# What a helical minibinder needs against the bacterial regulator MraZ

The residue that gives this site its character is a tyrosine, with a second tyrosine close by and a mostly greasy surface running away from them. The target is the transcriptional regulator MraZ, and the binder is a 74-residue helical minibinder. All structures and binding outcomes here came out of a prediction model; none was measured.

Target, MraZ: MDTAQGEGDLMSFRGNYEYQLDRGRVAIPPRYREDFNAGAVMIPGVERCIEIWTLEGYESHEALLDEVPIELANGRMFRRAVSGYTFDVQKDAQGRLLIPPRLIEYAGLTKDVAVVGARECLEVWDRGAWEAQLDALAATRSEVLGEIGLRKQQSRLQSAHGQVG

Starting binder: MEPTFEFDGQEFTAKEMAELFAEQLKEEYGITLTKRQFKILEKLFKILAHLLTDEQLREAFPEFYAFLDKKFNQ

Computed backbone of the complex, before any changes:
């Protein structure tokens, strides 16, 4: 077997996968199922989504959190709030993960969900909420591209005025 | 919709709360956060805004809220 497997272990999660919850369970995309053989950690995402981490990925993420001395300043109450929404889960025989009810409520998940690759982890979104995110991003992209086009047009006109020739 | 924190009749974003918290760490503990540590702190405040009420946040961060009270003359 190839001994350079350490480089392959730095997987970047990508893609957008549309699934339906089945009794609170969400499928792991087939491409990534083996990455979760040892288990997964689920936590609240920055927005109303759920982050799904490999055990190794979460250990690295947790180490970065330990670098912030938040408990030094503010005591154990913070730790209790955070740990109450951190869940160790195992995939079932079908490659699915049971999402704790607290995280379903946090993310506002309904039957239709999107599993999204976010580089270091997978994210689970309510599909409607994710589609709204994509629509907002598309609108912003159109505005940015329009601005670039106007700048190129203005630059071309300025070059035509200043050219000797 | 991005959640906000309410303090003294004003609303603050998670980024603003993280900036104030980082200010507390520097002034009271001599700790300066790296850019990466600050992003983690901002992420934590975004999550906490969804999990805790303003009253629960004051209970969870008593020294931070004392810092805010002093900073804003409360």
């Amino acid at each position: 077997m190839d001994t350079a497997q350490g480089e392959g272990d730095l997987m970047s999660f990508r893609g957008n996968y549309e699934y339906q919850l089945d009794r609170g369970r969400v499928a792991i995309p087939p491409r990534y199922r083996e990455d979760f053989n040892a288990g997964a950690v689920m936590i609240p995402g920055v927005e109303r989504c759920i982050e799904i981490w490999t055990l190794e990925g979460y250990e690295s993420h947790e180490a970065l959190l330990d670098e912030v001395p938040i408990e030094l300043a503010n005591g154990r109450m913070f730790r209790r709030a955070v740990s109450g929404y951190t869940f160790d889960v195992q995939k079932d025989a079908q490659g699915r993960l049971l999402i704790p009810p607290r995280l379903i409520e946090y993310a506002g998940l309904t039957k239709d969900v999107a599993v999204v690759g976010a580089r270091e982890c997978l994210e689970v979104w309510d599909r409607g909420a994710w589609e709204a995110q994509l629509d907002a991003l598309a609108a912003t992209r159109s505005e940015v591209l329009g601005e670039i086009g106007l700048r190129k047009q203005q630059s071309r006109l300025q070059s035509a005025h200043g050219q000797v020739g | 919709m991005e959640p906000t924190f309410e303090f003294d009749g004003q609303e603050f974003t998670a980024k603003e709360m993280a900036e104030l918290f980082a200010e507390q760490l520097k002034e009271e503990y001599g700790i300066t956060l790296t850019k990466r540590q600050f992003k983690i702190l901002e992420k934590l405040f975004k999550i906490l805004a969804h999990l805790l009420t303003d009253e629960q946040l004051r209970e969870a961060f008593p020294e931070f809220y004392a810092f805010l009270d002093k900073k804003f003359n409360q």

The two tyrosines are the target's Y85 and Y106. In the starting model, binder helix 2 lay across the site, with L51 on both tyrosines, H50 on R48 and Y106, and L44 and L48 on F78. Further along the helix, Q37 hydrogen-bonded to the backbone of E67. Helix 1 and the C-terminal helix 4 covered I70, A73 and N74. This design was the first reference.

## Around N74 and the tyrosine pair

The first round combined R36Q/E63M, and the pair was predicted to be tolerated: level with the reference, which stayed. Binder R36, on helix 2, had packed on the target's L64, and E63, on helix 4, on A73. Both substitutions removed a charge. The new interface was not modelled with confidence, so the replacement contacts are unknown.

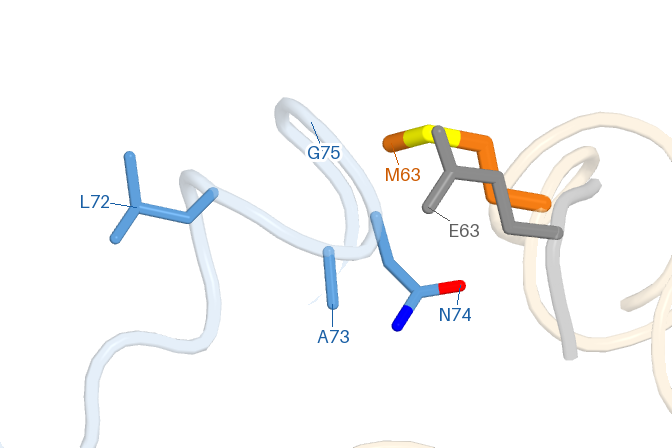
Close-up of E63M, old side chain gray and new one orange, with the target's L72, A73 and N74 in blue. Dashes in these pictures mark polar contacts in a single prediction; the text counts only contacts that most of the models share.

Next came L51F alone, near the end of helix 2. It too was predicted to be tolerated, neither better nor worse, and was not carried forward. L51 had packed on Y85 and Y106. Phenylalanine is a plausible partner for tyrosines, but the model gave no dependable placement for it here.

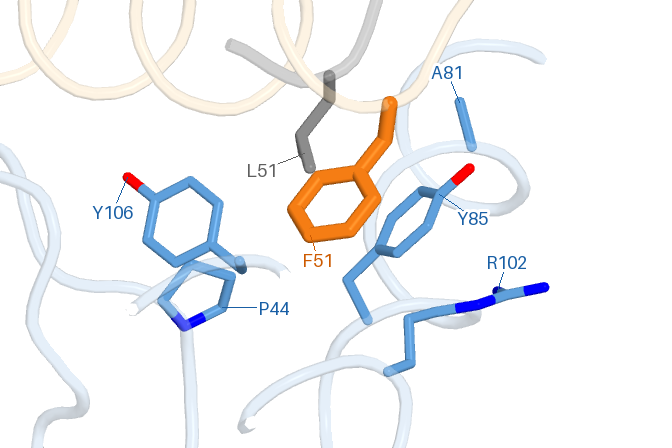
Close-up of L51F with the target's P44, Y85, R102 and Y106.

E63Q/F64V, two neighbors on helix 4, also came out as an even match for the reference, which was kept. Q63 stayed on A73 and added a side-chain hydrogen bond to the backbone of L72. V64 lost the hydrogen bond that F64's backbone had made to N74, and touched A73 and N74 only lightly. The gain and the loss may have cancelled.

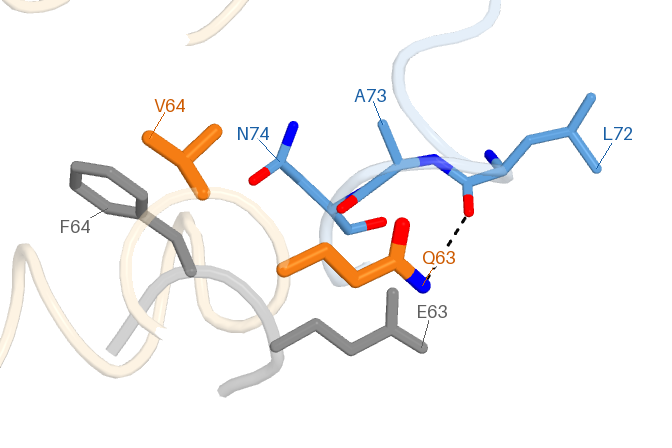
Close-up of E63Q and F64V with the target's L72, A73 and N74.

H50G/L51F brought the phenylalanine back with a glycine beside it, and this pair was a better predicted binder, becoming the new reference. H50 had packed on R48 and Y106; G50 hardly met either. F51 now covered P44, Y85, R102, L103 and Y106, and its backbone hydrogen-bonded to R102. The likely reason is the larger aromatic surface against the tyrosines. L51F alone had been level, so the gain belongs to the pair, and H50G was not tested by itself.

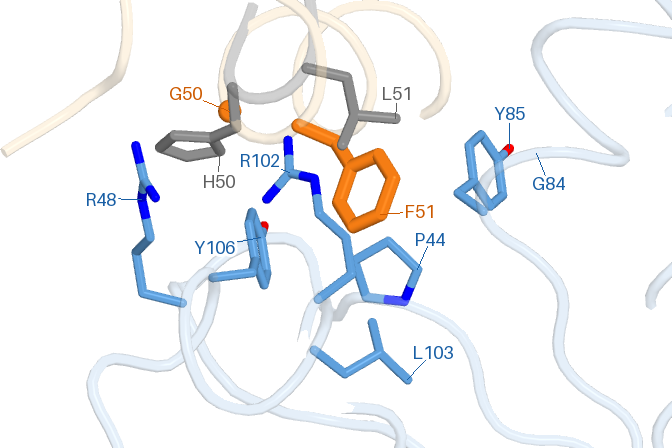
Close-up of H50G and L51F with the target's P44, R48, Y85, R102, L103 and Y106.

## The E67 and V46 edge

R36Y, a single substitution on helix 2, was predicted to be damaging, and the reference stood. In that reference R36 had moved off L64 and formed a salt bridge with the target's E67. Tyrosine carries no positive charge, so losing that bridge probably explains the drop, although the new interface was not confidently modelled.

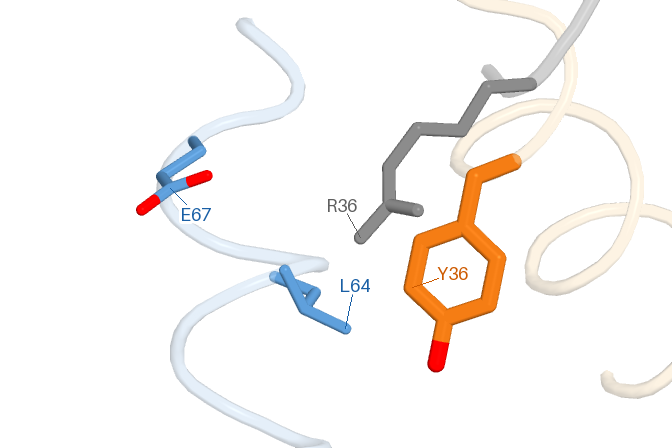
Close-up of R36Y with the target's L64 and E67.

R36T/K43S was a poorer predicted binder as well, and was set aside. Threonine, like tyrosine, cannot form the salt bridge to E67. K43, one side of helix 2 further on, had packed on V46, and serine offers much less to pack with. The two effects cannot be separated, and no reliable new contacts were available.

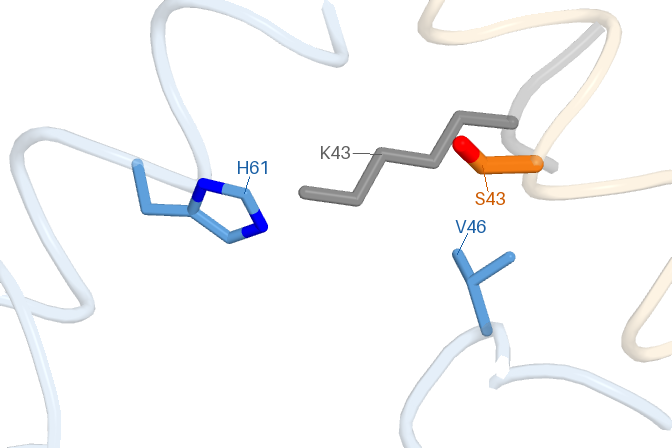
Close-up of K43S with the target's V46 and H61.

## Across the middle of the interface

Four substitutions came together in L41W/I47H/F51V/F61Y, and the set was predicted to be severely damaging; the reference was unchanged. All four binder residues had been packing: L41 on I70, I47 on P44, V46 and Y85, F51 on the tyrosine end, and F61, in the loop before helix 4, on N74 and F78. Disturbing so much nonpolar contact at once is a reasonable suspect, but no single change can be blamed.

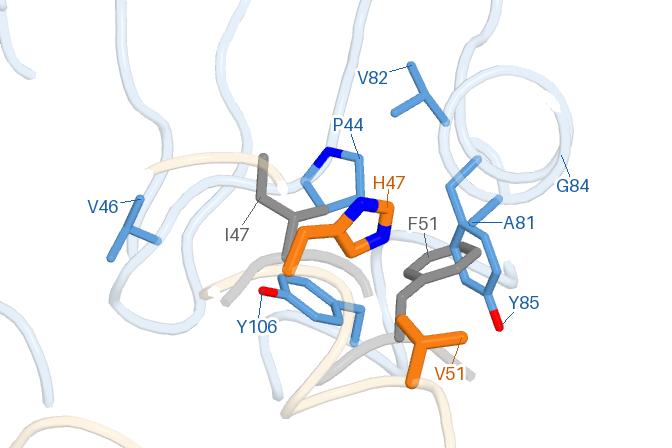
Close-up of I47H and F51V with the target's P44, V46, Y85 and Y106.

F21W/R36M/I40T/E63G was likewise a far poorer predicted binder, and was dropped. F21, on helix 1, had packed on I70 and N74; I40, on helix 2, on L64, L65, E67 and V68; E63 on A73. R36 had held its salt bridge to E67, which an uncharged methionine cannot replace. That loss probably contributed, but its share is unknown.

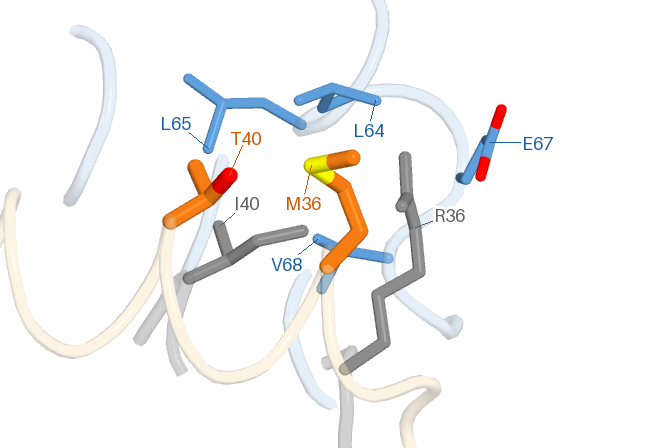
Close-up of R36M and I40T with the target's L64, L65, E67 and V68.

With L44F/F51L, helix 2 gained one phenylalanine and lost another. The exchange was predicted to be damaging, leaving the reference in place. L44 had packed on F78 and Y85, while F51 had covered P44, Y85, R102, L103 and Y106. Giving up the aromatic ring at 51 may have cost contact there, though L44F could share the blame.

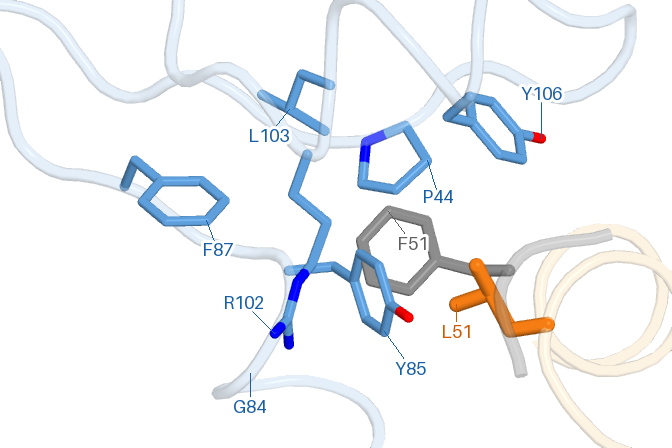
Close-up of F51L with the target's P44, Y85, R102, L103 and Y106.

Q37W/F61M was predicted to be strongly damaging and went no further. Q37, on helix 2, had used its side chain to hydrogen-bond to the backbone of E67 while packing on E67 and V68. Tryptophan is far bulkier and cannot offer the same amide group, a probable part of the problem. F61M also altered the packing on N74 and F78, so the fault is not isolated.

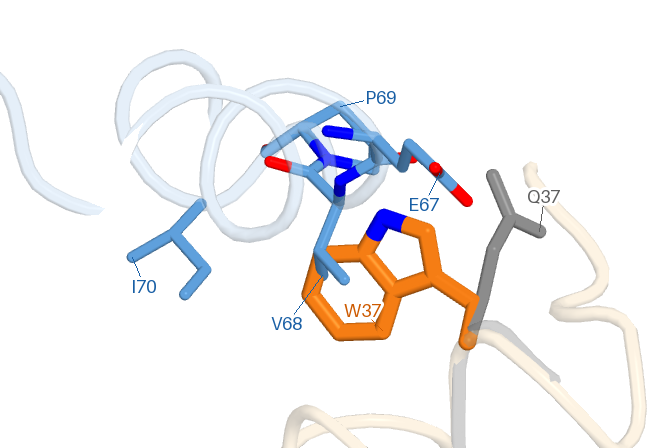
Close-up of Q37W, the variant laid onto the earlier design's pose, with the target's E67, V68, P69 and I70.

F51L/A60V returned leucine to position 51 with a different partner, and was again a poorer predicted binder than the reference, which remained. A60, on the short helix 3, had only light contact with N74, M77, F78 and A81. F51 had far more to lose, so its missing ring is the likelier cause, but the pairing leaves that open.

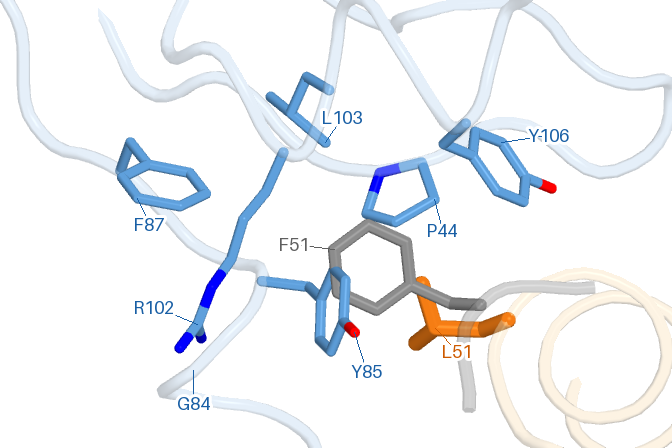
Close-up of F51L with the target's P44, Y85, R102, L103 and Y106.

## The loop after helix 2

L52F, on its own, was predicted to be advantageous and became the reference. L52 sits in the loop just after helix 2 and had barely reached the target's A81. F52 packed on A81, G84 and Y85. The larger aromatic side chain presumably fills space that leucine left open, and here the gain can be credited to one substitution.

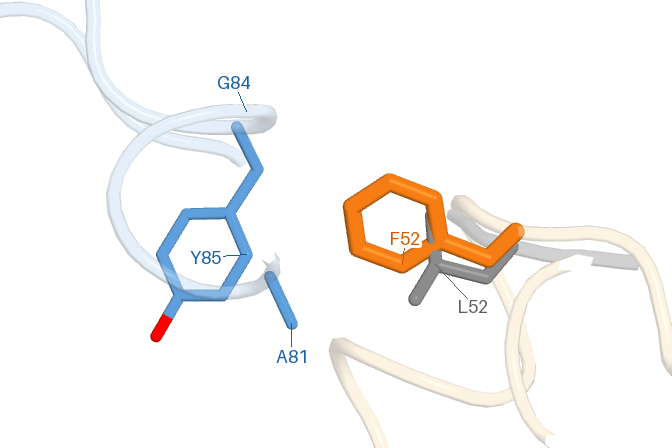
Close-up of L52F with the target's A81, G84 and Y85.

## The outer positions and the M77 side

R36H/K43Y/E59I/A60K was predicted to be tolerated, on a par with the reference, which stayed. H36 kept a hydrogen bond to E67 in place of the salt bridge. Y43 packed on V46, H61 and L65 and hydrogen-bonded to H61, while K60 packed on A81 and I59 made only faint contact with R80. Elsewhere, F21 and L41 came off I70 and L33 came off V68, which may have offset the additions.

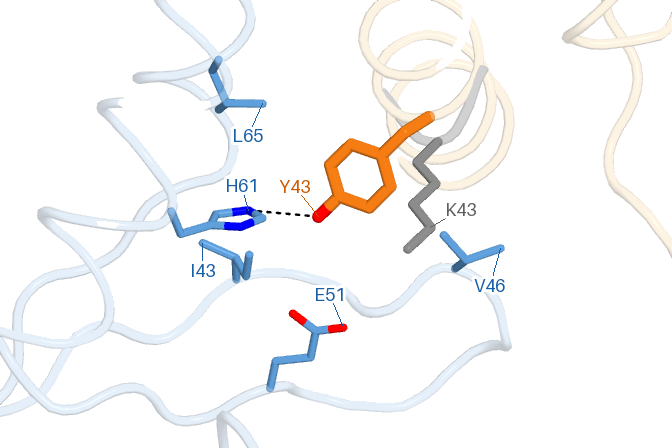
Close-up of K43Y with the target's V46, E51, H61 and L65.

Y29A/K43N/A60V/F61L was a better predicted binder and took over as the reference. A29, on helix 1, kept L72 but lost Y29's side-chain hydrogen bond to that residue's backbone and its packing on A73. N43 stayed on V46, V60 now packed firmly on A81, and L61 kept F78 but not N74. The added nonpolar surface of V60 may have helped; the four changes were never separated.

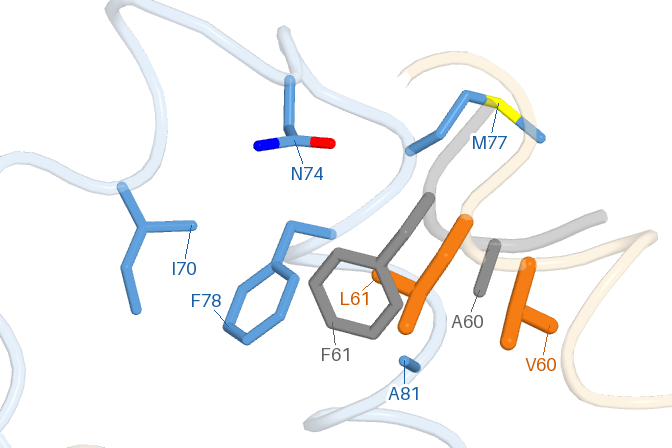
Close-up of A60V and F61L with the target's N74, M77, F78 and A81.

F21L/F64Q was also predicted to be advantageous, and was carried forward. L21, on helix 1, kept F78 but released I70 and N74. On helix 4, Q64 hydrogen-bonded to N74 through its side chain, replacing the bond from F64's backbone, and packed on M77. Pairing a polar side chain with the polar N74 is a sensible explanation, though F21L came with it.

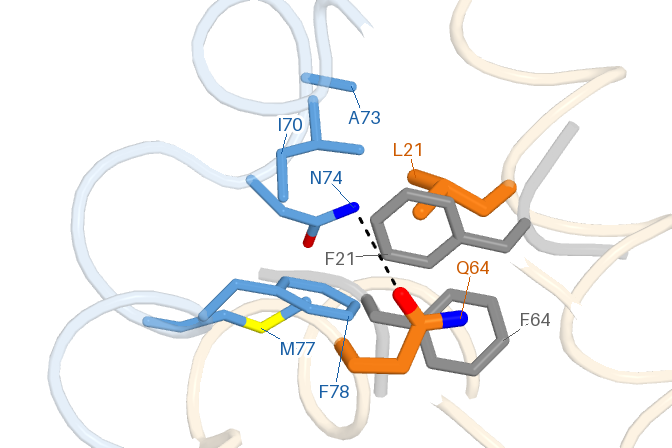
Close-up of F21L and F64Q with the target's I70, N74, M77 and F78.

L21F/I47R/G50F/Q64F restored two earlier phenylalanines and added two new changes. It was predicted to be severely damaging, so the reference held. F21 regained I70 and N74, R47 formed a salt bridge with the target's E51, and F50 packed on R48 and Y106. Against that, I47's packing on P44, G50's backbone hydrogen bond to R48 and Q64's contact with M77 were gone. These contacts do not explain so large a fall.

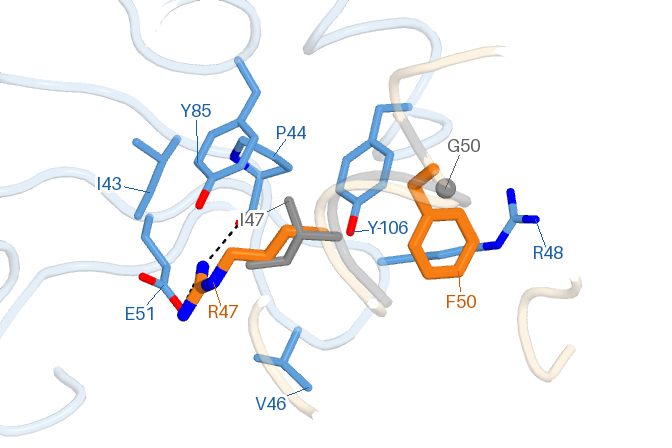
Close-up of I47R and G50F with the target's P44, V46, R48, E51, Y85 and Y106.

E28F/E63D was another far poorer predicted binder, and was not kept. Position 28, on helix 1, had no steady target contact before or after. E63 had packed on M77, and D63 touched nothing consistently; aspartate is shorter, so it may simply not reach. Q64's hydrogen bond to N74 and F45's packing on F78 also disappeared.

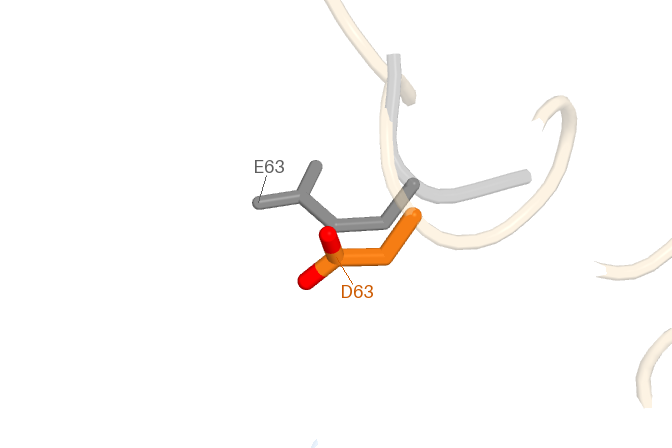
Close-up of E63D, the old binder laid onto the new pose, with no target residue close enough to be drawn.

## The design that came out ahead

The overall best was the reference set by F21L/F64Q, built on H50G/L51F, L52F and Y29A/K43N/A60V/F61L. It was a far better predicted binder than the starting design, with a confidently modelled interface.

Final binder: MEPTFEFDGQEFTAKEMAELLAEQLKEEAGITLTKRQFKILENLFKILAGFFTDEQLREVLPEQYAFLDKKFNQ

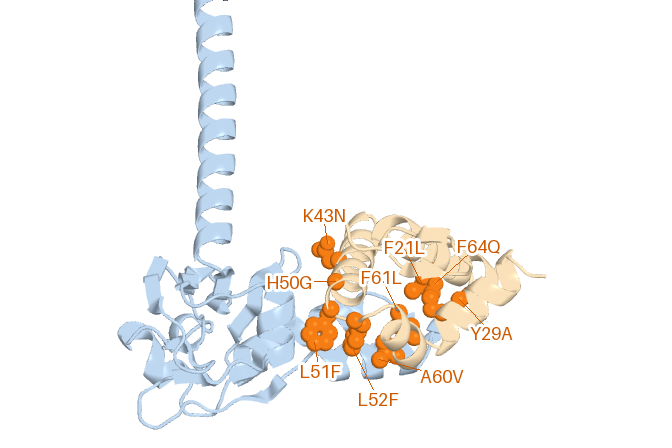
The whole final complex, target pale blue and binder pale orange, with side chains that differ from the start as orange spheres.

## What this target wants from a binder

The predictions favor an aromatic end to helix 2. Position 52 is the clearest case, since L52F gained alone. Phenylalanine at 51 was favored once glycine sat at 50, and both returns to leucine scored worse, though never in isolation.

At 36, the predictions favor a partner for E67. Arginine served best, histidine was tolerated in a group, and tyrosine alone was damaging. Glutamine at 36 was tolerated only in the starting design, before the salt bridge had formed.

Nonpolar side chains suit 40, 44, 47 and 48, facing L64, L65, P44, F78 and Y85. Polar or charged replacements at 40 and 47 appeared only in groups that fared far worse. Q37 is best left alone for its bond to the backbone of E67, with the caution that Q37W was never tried singly.

Near N74 and M77, the best design carries leucine at 21 and 61, glutamate at 63 and glutamine at 64. Position 63 accepted methionine or glutamine early on, while glycine and aspartate came with large losses in mixed groups. Valine at 60 appeared in both a poorer and a better combination, so its value depends on its companions or remains unsettled.

What to avoid, on these predictions, is removing the charge at 36 once it is paired with E67, trimming the ring at 51, and changing several packed helix 2 positions at once.